User: The target is an ACT domain-containing protein from Verrucomicrobiota.

Target sequence: MTVTEDVSKRRDFVRQFSVMMPNRVGAFSSLSNLLSRREIDVIGLSVQDSRDATVARLIVNDPDGAEELFMEQGIAYTLSELLVVKMKECGDLKKCLNKLYEAETNLDYAFSLMVQHQGHALLALFLEDCEFGASILNRAGLTVVYEDELLR

Starting binder: SSALEAALDAFYRVLQLFLGDPELATSLYREVRSIKTAEEVEEVADEIIEEVREDLRESNEGDEGDERYIETVPGIFRNPLDVIALFLRQQE

Predicted structure:
Amino acid sequence: MTVTEDVSKRRDFVRQFSVMMPNRVGAFSSLSNLLSRREIDVIGLSVQDSRDATVARLIVNDPDGAEELFMEQGIAYTLSELLVVKMKECGDLKKCLNKLYEAETNLDYAFSLMVQHQGHALLALFLEDCEFGASILNRAGLTVVYEDELLR
Amino acid sequence: SSALEAALDAFYRVLQLFLGDPELATSLYREVRSIKTAEEVEEVADEIIEEVREDLRESNEGDEGDERYIETVPGIFRNPLDVIALFLRQQE
């Protein structure tokens, strides 16, 4: 039954929002409160500090709602696709990185999500080509997690 | 807060998945969990990341991809520490 639902359409990779924030106390709290008021949970977060600004890289459980909210509030953002991989055991990270390296796939950055899927940790990977990356990791026996599995 | 707890749990889970020494993973987690200010987390982060690098070198002796582990894996461990610091700063 679940397999039948996937056959008709390609599944989407996970959206990441990049939001520029001023480097001041309360900036992220304000963003978090806006999301919380819309019942949008942050399930992954990476922060990139600079002297003048912080870029918040967000993964949320309602990306359509978050995009709506950001447009309504005039919050500037960019979208990226992330390849998300389930980490079931010690050694899965090494296998993941080695397979991507063997295929000469550039990994720009990676971070773990703040939630689990079926009791397993999730690692988000920023790659140039998520389709190719997913093919490599699936053939290596790793499990790719798509956006619809993380939605509210 | 529940967000800080989630970040701490993520840090511990990353340590458990990637370190070959479960006692080291627990020790680093407990150290970070006891820290109450963002500045202290930032100060110890470099030391923690160096310990992680050293453990990875020992665990991956002679393995292909050592350069990848040295460049990429520290970022994976560093990110939850940066997130913890962010949440601690928001509580101040």

Model: Every structure and binding outcome here is computed, not measured.

User: Would the binder bind better or worse after Arg13Glu, Ile76Phe and Asp82Glu?

Model: Worse, by prediction. Glu13 hydrogen-bonds to target Gln116 but loses target Ala121. Phe76 keeps target Ala110 but gives up Leu123, while position 82 still only grazes target Val47. No single mutation can be blamed, and the starting design remains the baseline.

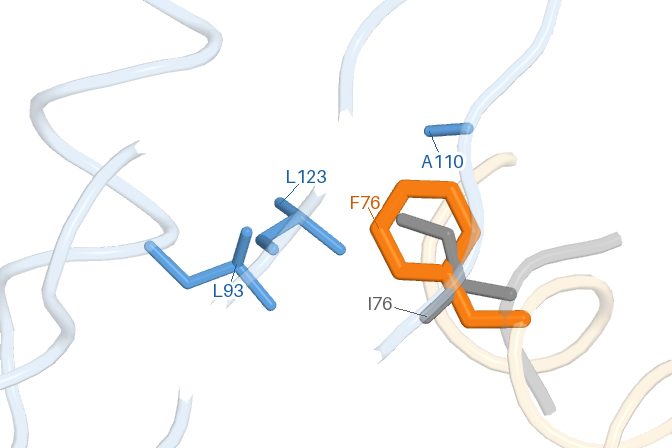
Ile76Phe beside target Leu93, Ala110 and Leu123, with the old side chain gray, the new one orange and target residues blue. Only one of the repeated predictions is pictured each time, with dashes for its possible hydrogen bonds; a bond that most other predictions lack is treated as absent in the text.

User: In which direction does Leu19Tyr push binding?

Model: Upward, as modelled. This loop position only brushes target Cys90 with either residue, so the benefit may be indirect. Binder Thr72 gains contact with target Leu97 and a hydrogen bond to Tyr101, though binder Phe18 and Asp63 lose contacts. This candidate becomes the baseline.

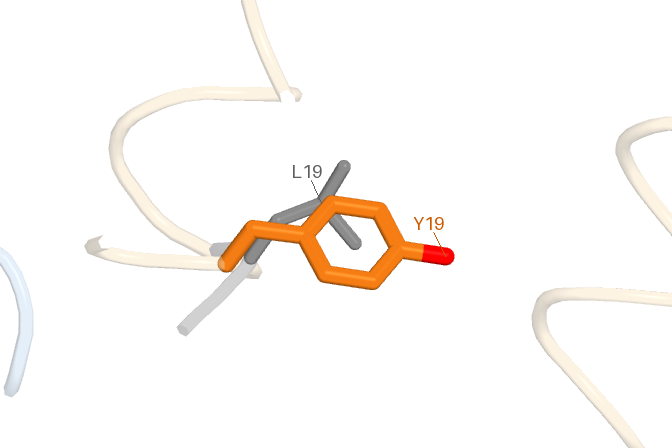
Leu19Tyr, with no target residue near enough to draw.

User: Can you tell me whether Arg13Asn damages the interface?

Model: Yes, predicted binding suffers badly. In helix 1, arginine skims target Gln116 and Ala121, whereas asparagine hydrogen-bonds to Gln116. But the binder shifts, and its Thr72, Phe87 and Gln90 lose contacts, which may outweigh the new bond.

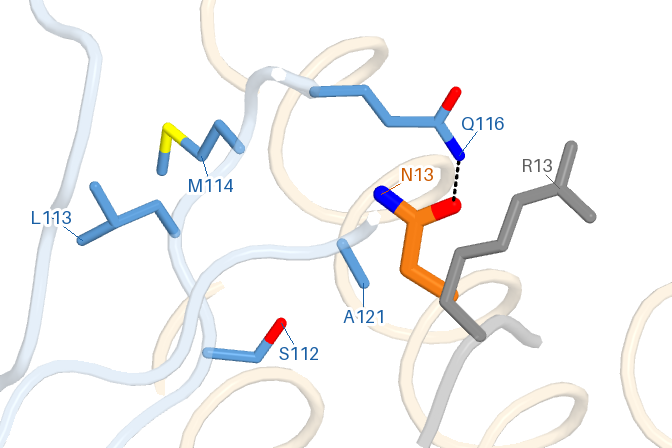
Arg13Asn near target Met114, Gln116 and Ala121.

User: True or false: with Ala3Asp, Val73Ile and Asp82Leu, the binder no longer binds as well as the baseline.

Model: False; it is predicted to bind about as well. The larger Ile73 settles against target Leu97, while Asp3 and Leu82 stay peripheral. Binder Tyr69 loses target Lys94, so gains and losses may cancel. The baseline is unchanged.

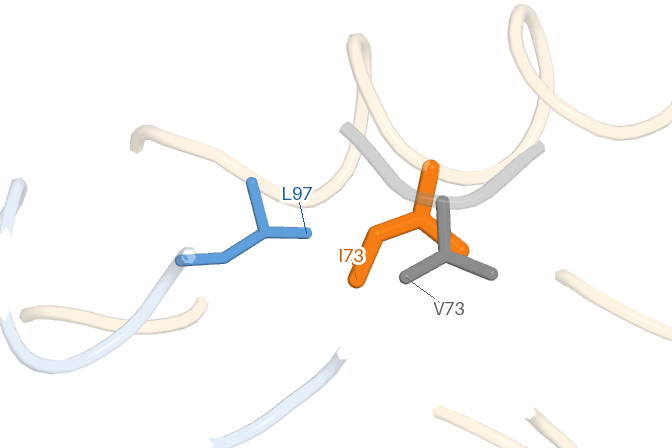
Val73Ile beside target Leu97.

User: Would the Asn79Gln variant outcompete the baseline?

Model: No, it is predicted to lose by a wide margin. Asn79, in helix 4, hydrogen-bonds to Ser46 and the Leu45 backbone on a target strand. Glutamine loses those bonds and only rests against target Phe111. Its extra carbon probably puts the amide out of position.

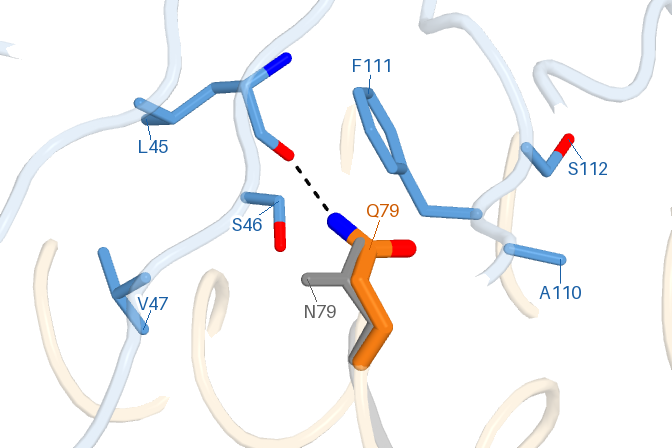
Asn79Gln among target Leu45, Ser46 and Phe111.

User: Do Glu40Gln, Thr72Val and Phe87Tyr undermine what the baseline does well?

Model: Yes, severely, in the model. Position 72 loses target Leu97 and Tyr101, position 87 loses target Phe28 and Leu45, and the binder shifts. Position 40 has no steady contact either way. The two helix 4 mutations are the likelier causes.

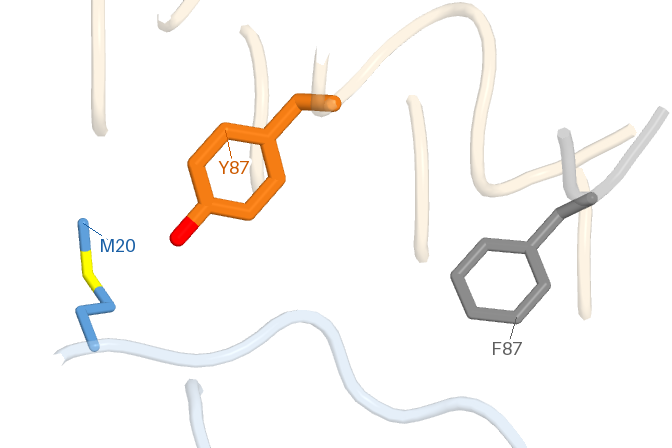
Phe87Tyr near target Met20, with the old binder overlaid on the new pose.

User: Better or worse after Arg13Tyr, Ile76Phe and Leu86Ile?

Model: Much worse, the prediction says. Tyr13 lies against target Gln116 and Ala121, Phe76 adds target Leu93 and Leu97, and Ile86 trades target Phe28 for Val47. The added contacts don't explain the drop, though losing Phe28 may contribute.

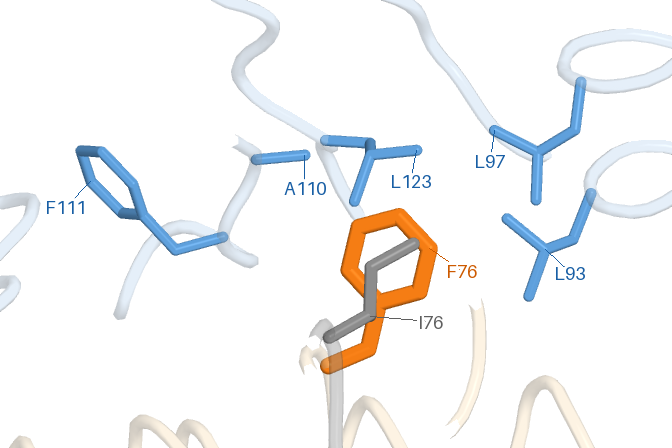
Ile76Phe among target Leu93, Leu97, Ala110 and Leu123.

User: Which way does Asp82Glu alone push binding?

Model: Downward, as computed. Both acids merely graze target Val47, and binder Gln90 loses its hydrogen bond to target Ser29. The local contacts offer no clear explanation.

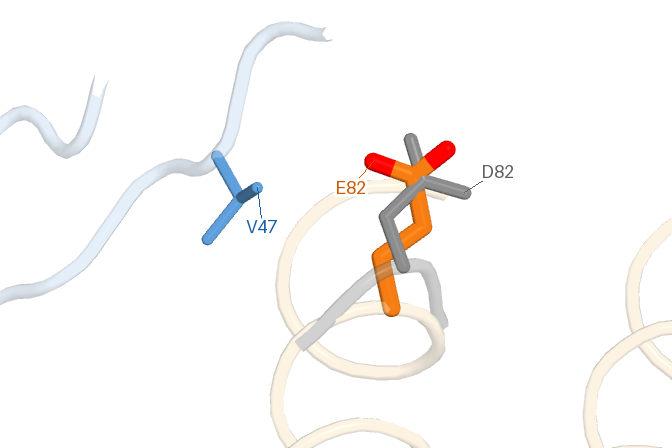
Asp82Glu beside target Val47.

User: Do Asp9Glu, Asn60Lys and Phe87Gly damage the interface?

Model: Yes, binding is expected to suffer greatly. Glu9 only brushes target Gln116, and Lys60, in a loop, loses asparagine's hydrogen bond to target Lys94. Gly87 removes the ring that covered target Phe28 and Leu45, and glycine also tends to weaken helices. Either lost contact could matter.

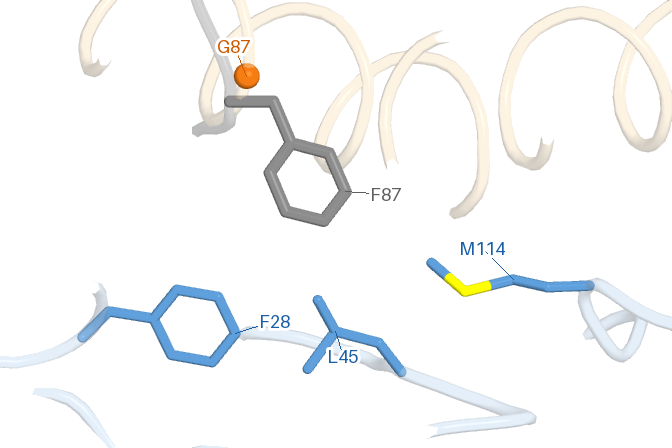
Phe87Gly near target Phe28, Leu45 and Met114.

User: True or false: with Ile76Lys, the binder binds less well than the baseline.

Model: True, predicted binding is far weaker. Ile76 nestles against target Ala110 and Leu123, where a charge would probably be costly to bury. No reliable binding arrangement emerges for this candidate, so the lysine's contacts are unknown.

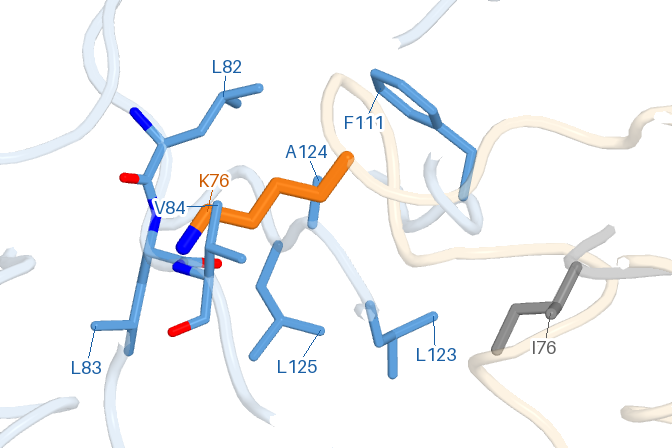
Ile76Lys overlaid on the baseline's pose, near target Phe111, Leu123 and Leu125.

User: Would a variant with Ala3Leu, Tyr19Phe and Ile76Phe outcompete the baseline?

Model: No, it is expected to trail far behind. Leu3 meets target Val42 and Met114, and Phe76 adds target Leu93 and Phe111. However, Phe19 leaves target Cys90, and binder Thr72 and Phe87 lose target Tyr101 and Leu45, respectively. The ring at 76 may disturb its neighbours' fit, but it is never tested alone.

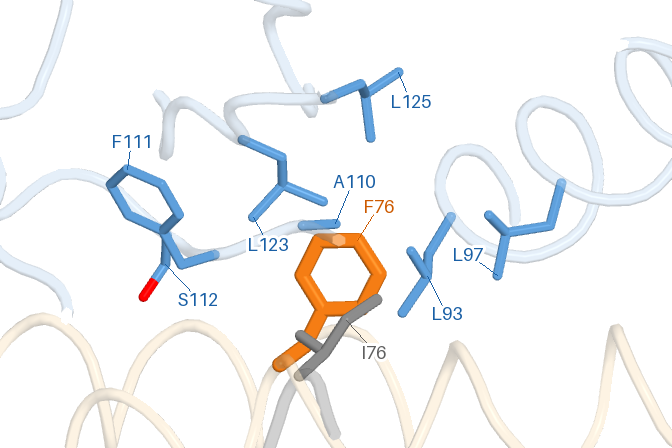
Ile76Phe among target Leu93, Ala110, Phe111 and Leu123.

User: Do Asp66Asn, Asp82Arg and Gln90Arg undermine the baseline?

Model: Yes, predicted binding falls. Arg82 hydrogen-bonds to the target's Val47 backbone, and Arg90 exchanges target Phe28 and Ser29 for bonds to Ser32 and Asn33. Asn66 loses aspartate's light contact with target Lys94 and Asn98. The new bonds apparently don't compensate.

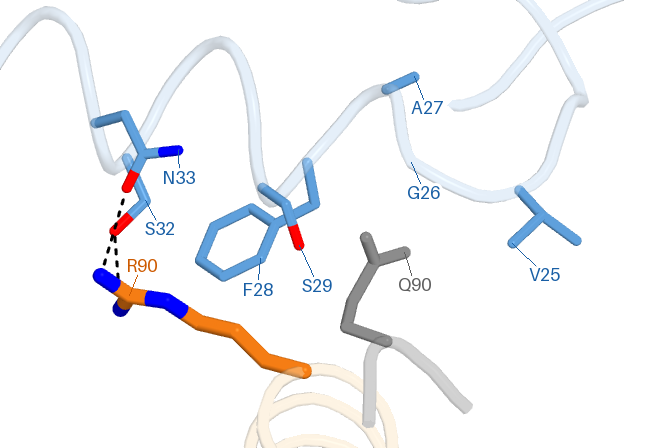
Gln90Arg near target Phe28, Ser29, Ser32 and Asn33.

User: Better or worse with Asp9Glu, Gln16Leu and Arg68Lys?

Model: Far worse, as modelled. Contacts at positions 9 and 16 are unchanged. Arg68 lies against target Tyr101 and bonds to its backbone, whereas Lys68 only skims target Asn106. Arginine's flat, hydrogen-bonding tip may suit that site better, though binder Tyr69, Thr72 and Phe87 also lose contacts.

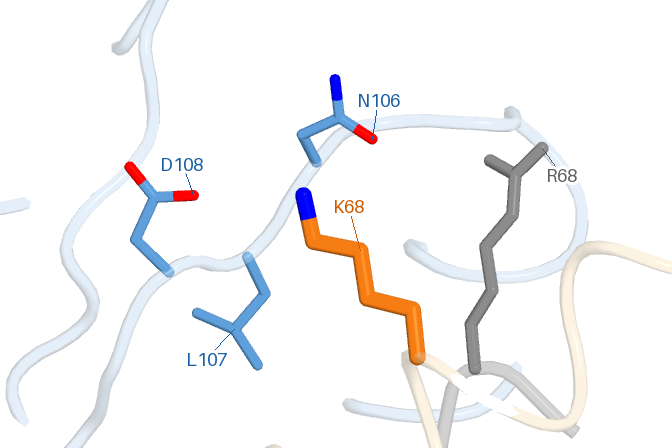
Arg68Lys near target Asn106, Leu107 and Asp108, with the old binder overlaid on the new pose.

User: Where do Ser27Ala, Glu31Arg and Glu71Arg push binding?

Model: Downward, by prediction. None of these positions touches the target steadily, before or after. Binder Gln90 loses its bond to target Ser29, but the contacts don't show why.

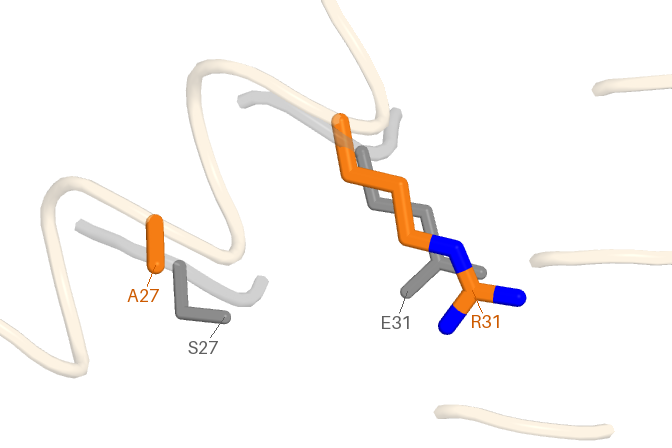
Ser27Ala and Glu31Arg, with no target residue near enough to draw.

User: Does Asn79Asp damage the interface?

Model: Yes, heavily, according to the model. Aspartate keeps target Ser46 and Phe111 but loses the bond to the Leu45 backbone. It has asparagine's length without its hydrogen-bond donor. Taken with Asn79Gln, this suggests the site needs both the right reach and an amide.

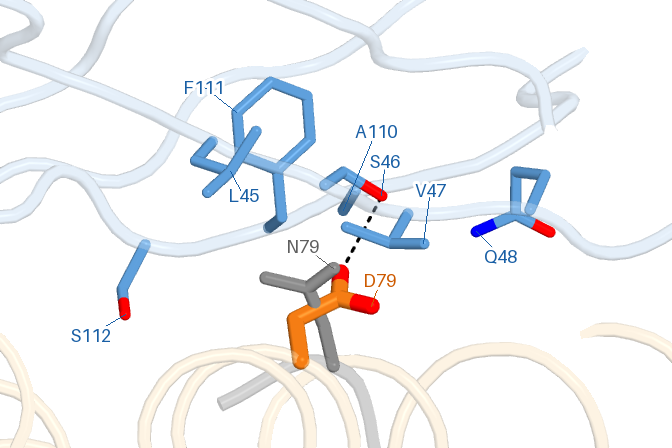
Asn79Asp among target Leu45, Ser46 and Phe111.

User: True or false: with Arg13Asn, Asp82Lys and Gln90Ala, the binder falls short of the baseline.

Model: False; it is predicted to bind better. Lys82 forms a salt bridge with target Asp49, which aspartate's negative charge cannot do. Asn13 bonds to target Gln116 and lies against Ala121. Ala90 gives up the bond to target Ser29, while binder Ala10, Asn79 and Arg89 gain contacts. Arg13Asn fares badly alone, so its effect seems to depend on its companions. All three mutations enter the baseline.

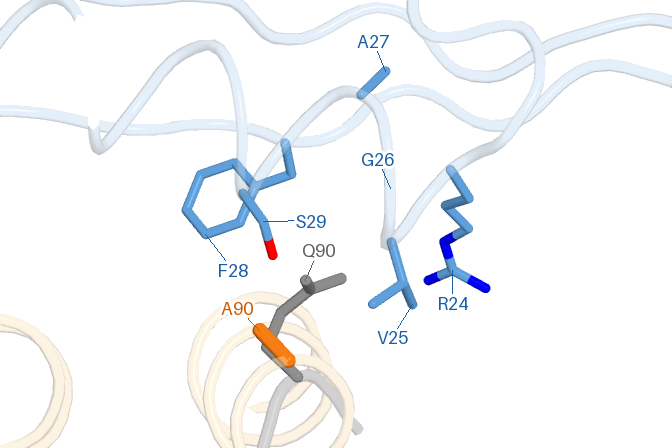
Gln90Ala near target Val25, Phe28 and Ser29.

User: Would the Tyr69His variant outcompete this baseline?

Model: No, it is predicted to lose heavily. Tyr69 spans Leu93, Lys94 and Leu97 on a target helix. Histidine keeps Leu97 and bonds to target Asn98, but abandons Leu93 and Lys94, and binder Asp66 loses its own bond to Asn98. Broad nonpolar coverage seems to matter more here.

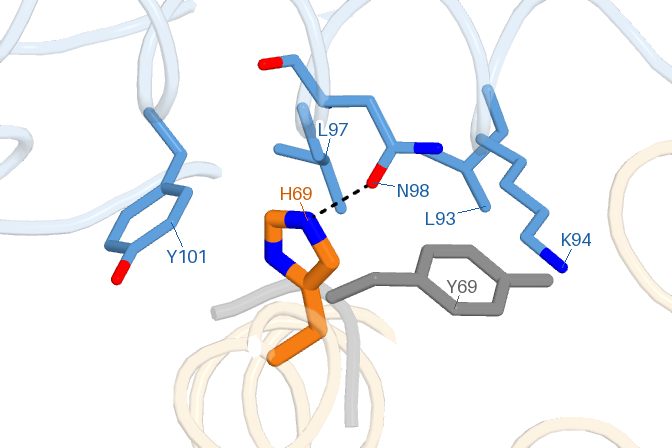
Tyr69His among target Leu93, Lys94, Leu97 and Asn98.

User: Does Thr72Val undermine the baseline?

Model: Yes, computed binding weakens. Position 72 moves from target Leu97 to Leu107, and binder Ala10, Asp66 and Tyr69 lose contacts. The two residues are similar in shape, so threonine's hydroxyl may help seat the helix, although it makes no steady bond to the target in this baseline.

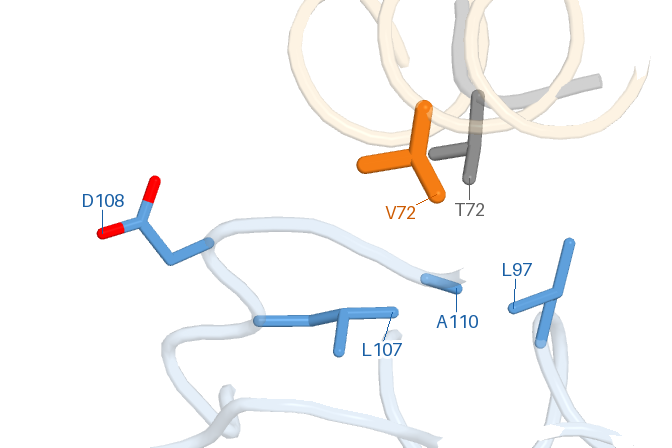
Thr72Val near target Leu97 and Leu107.

User: Which design comes out best, and what does this target want?

Model: The best carries Arg13Asn, Leu19Tyr, Asp82Lys and Gln90Ala. It has a confidently modelled interface and is predicted to bind far better than the start.

Final binder: SSALEAALDAFYNVLQLFYGDPELATSLYREVRSIKTAEEVEEVADEIIEEVREDLRESNEGDEGDERYIETVPGIFRNPLKVIALFLRAQE

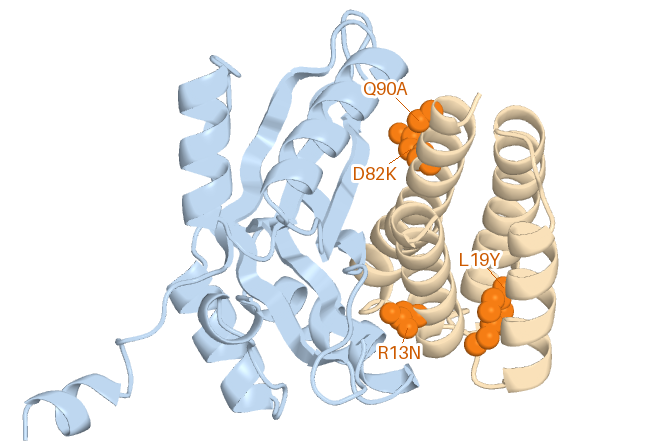
The final complex, with the target pale blue, the binder pale orange and side chains that differ from the start as orange spheres.

The predictions favor an interface carried by binder helix 4. Single mutations support Asn79, a short amide bonding to the target's strand; Ile76, a nonpolar side chain against target Ala110 and Leu123; Tyr69, a large ring across the target's helix; and Thr72 beside target Leu97. Tyr19 also helps, apparently indirectly.

Evidence from combined mutations is less certain. It favors keeping hydrophobic Leu86 and Phe87 against target Phe28, Arg68 against target Tyr101, and Asn60 and Asp66 near target Lys94. Lys82, which pairs with target Asp49, is favored together with Asn13 and Ala90.

The predictions argue against lysine at 76, glutamine or aspartate at 79, histidine at 69, valine at 72, glutamate at 82, and Asn13 without its companions. Every candidate with Phe76 also falls behind, even when the ring reaches more of the target.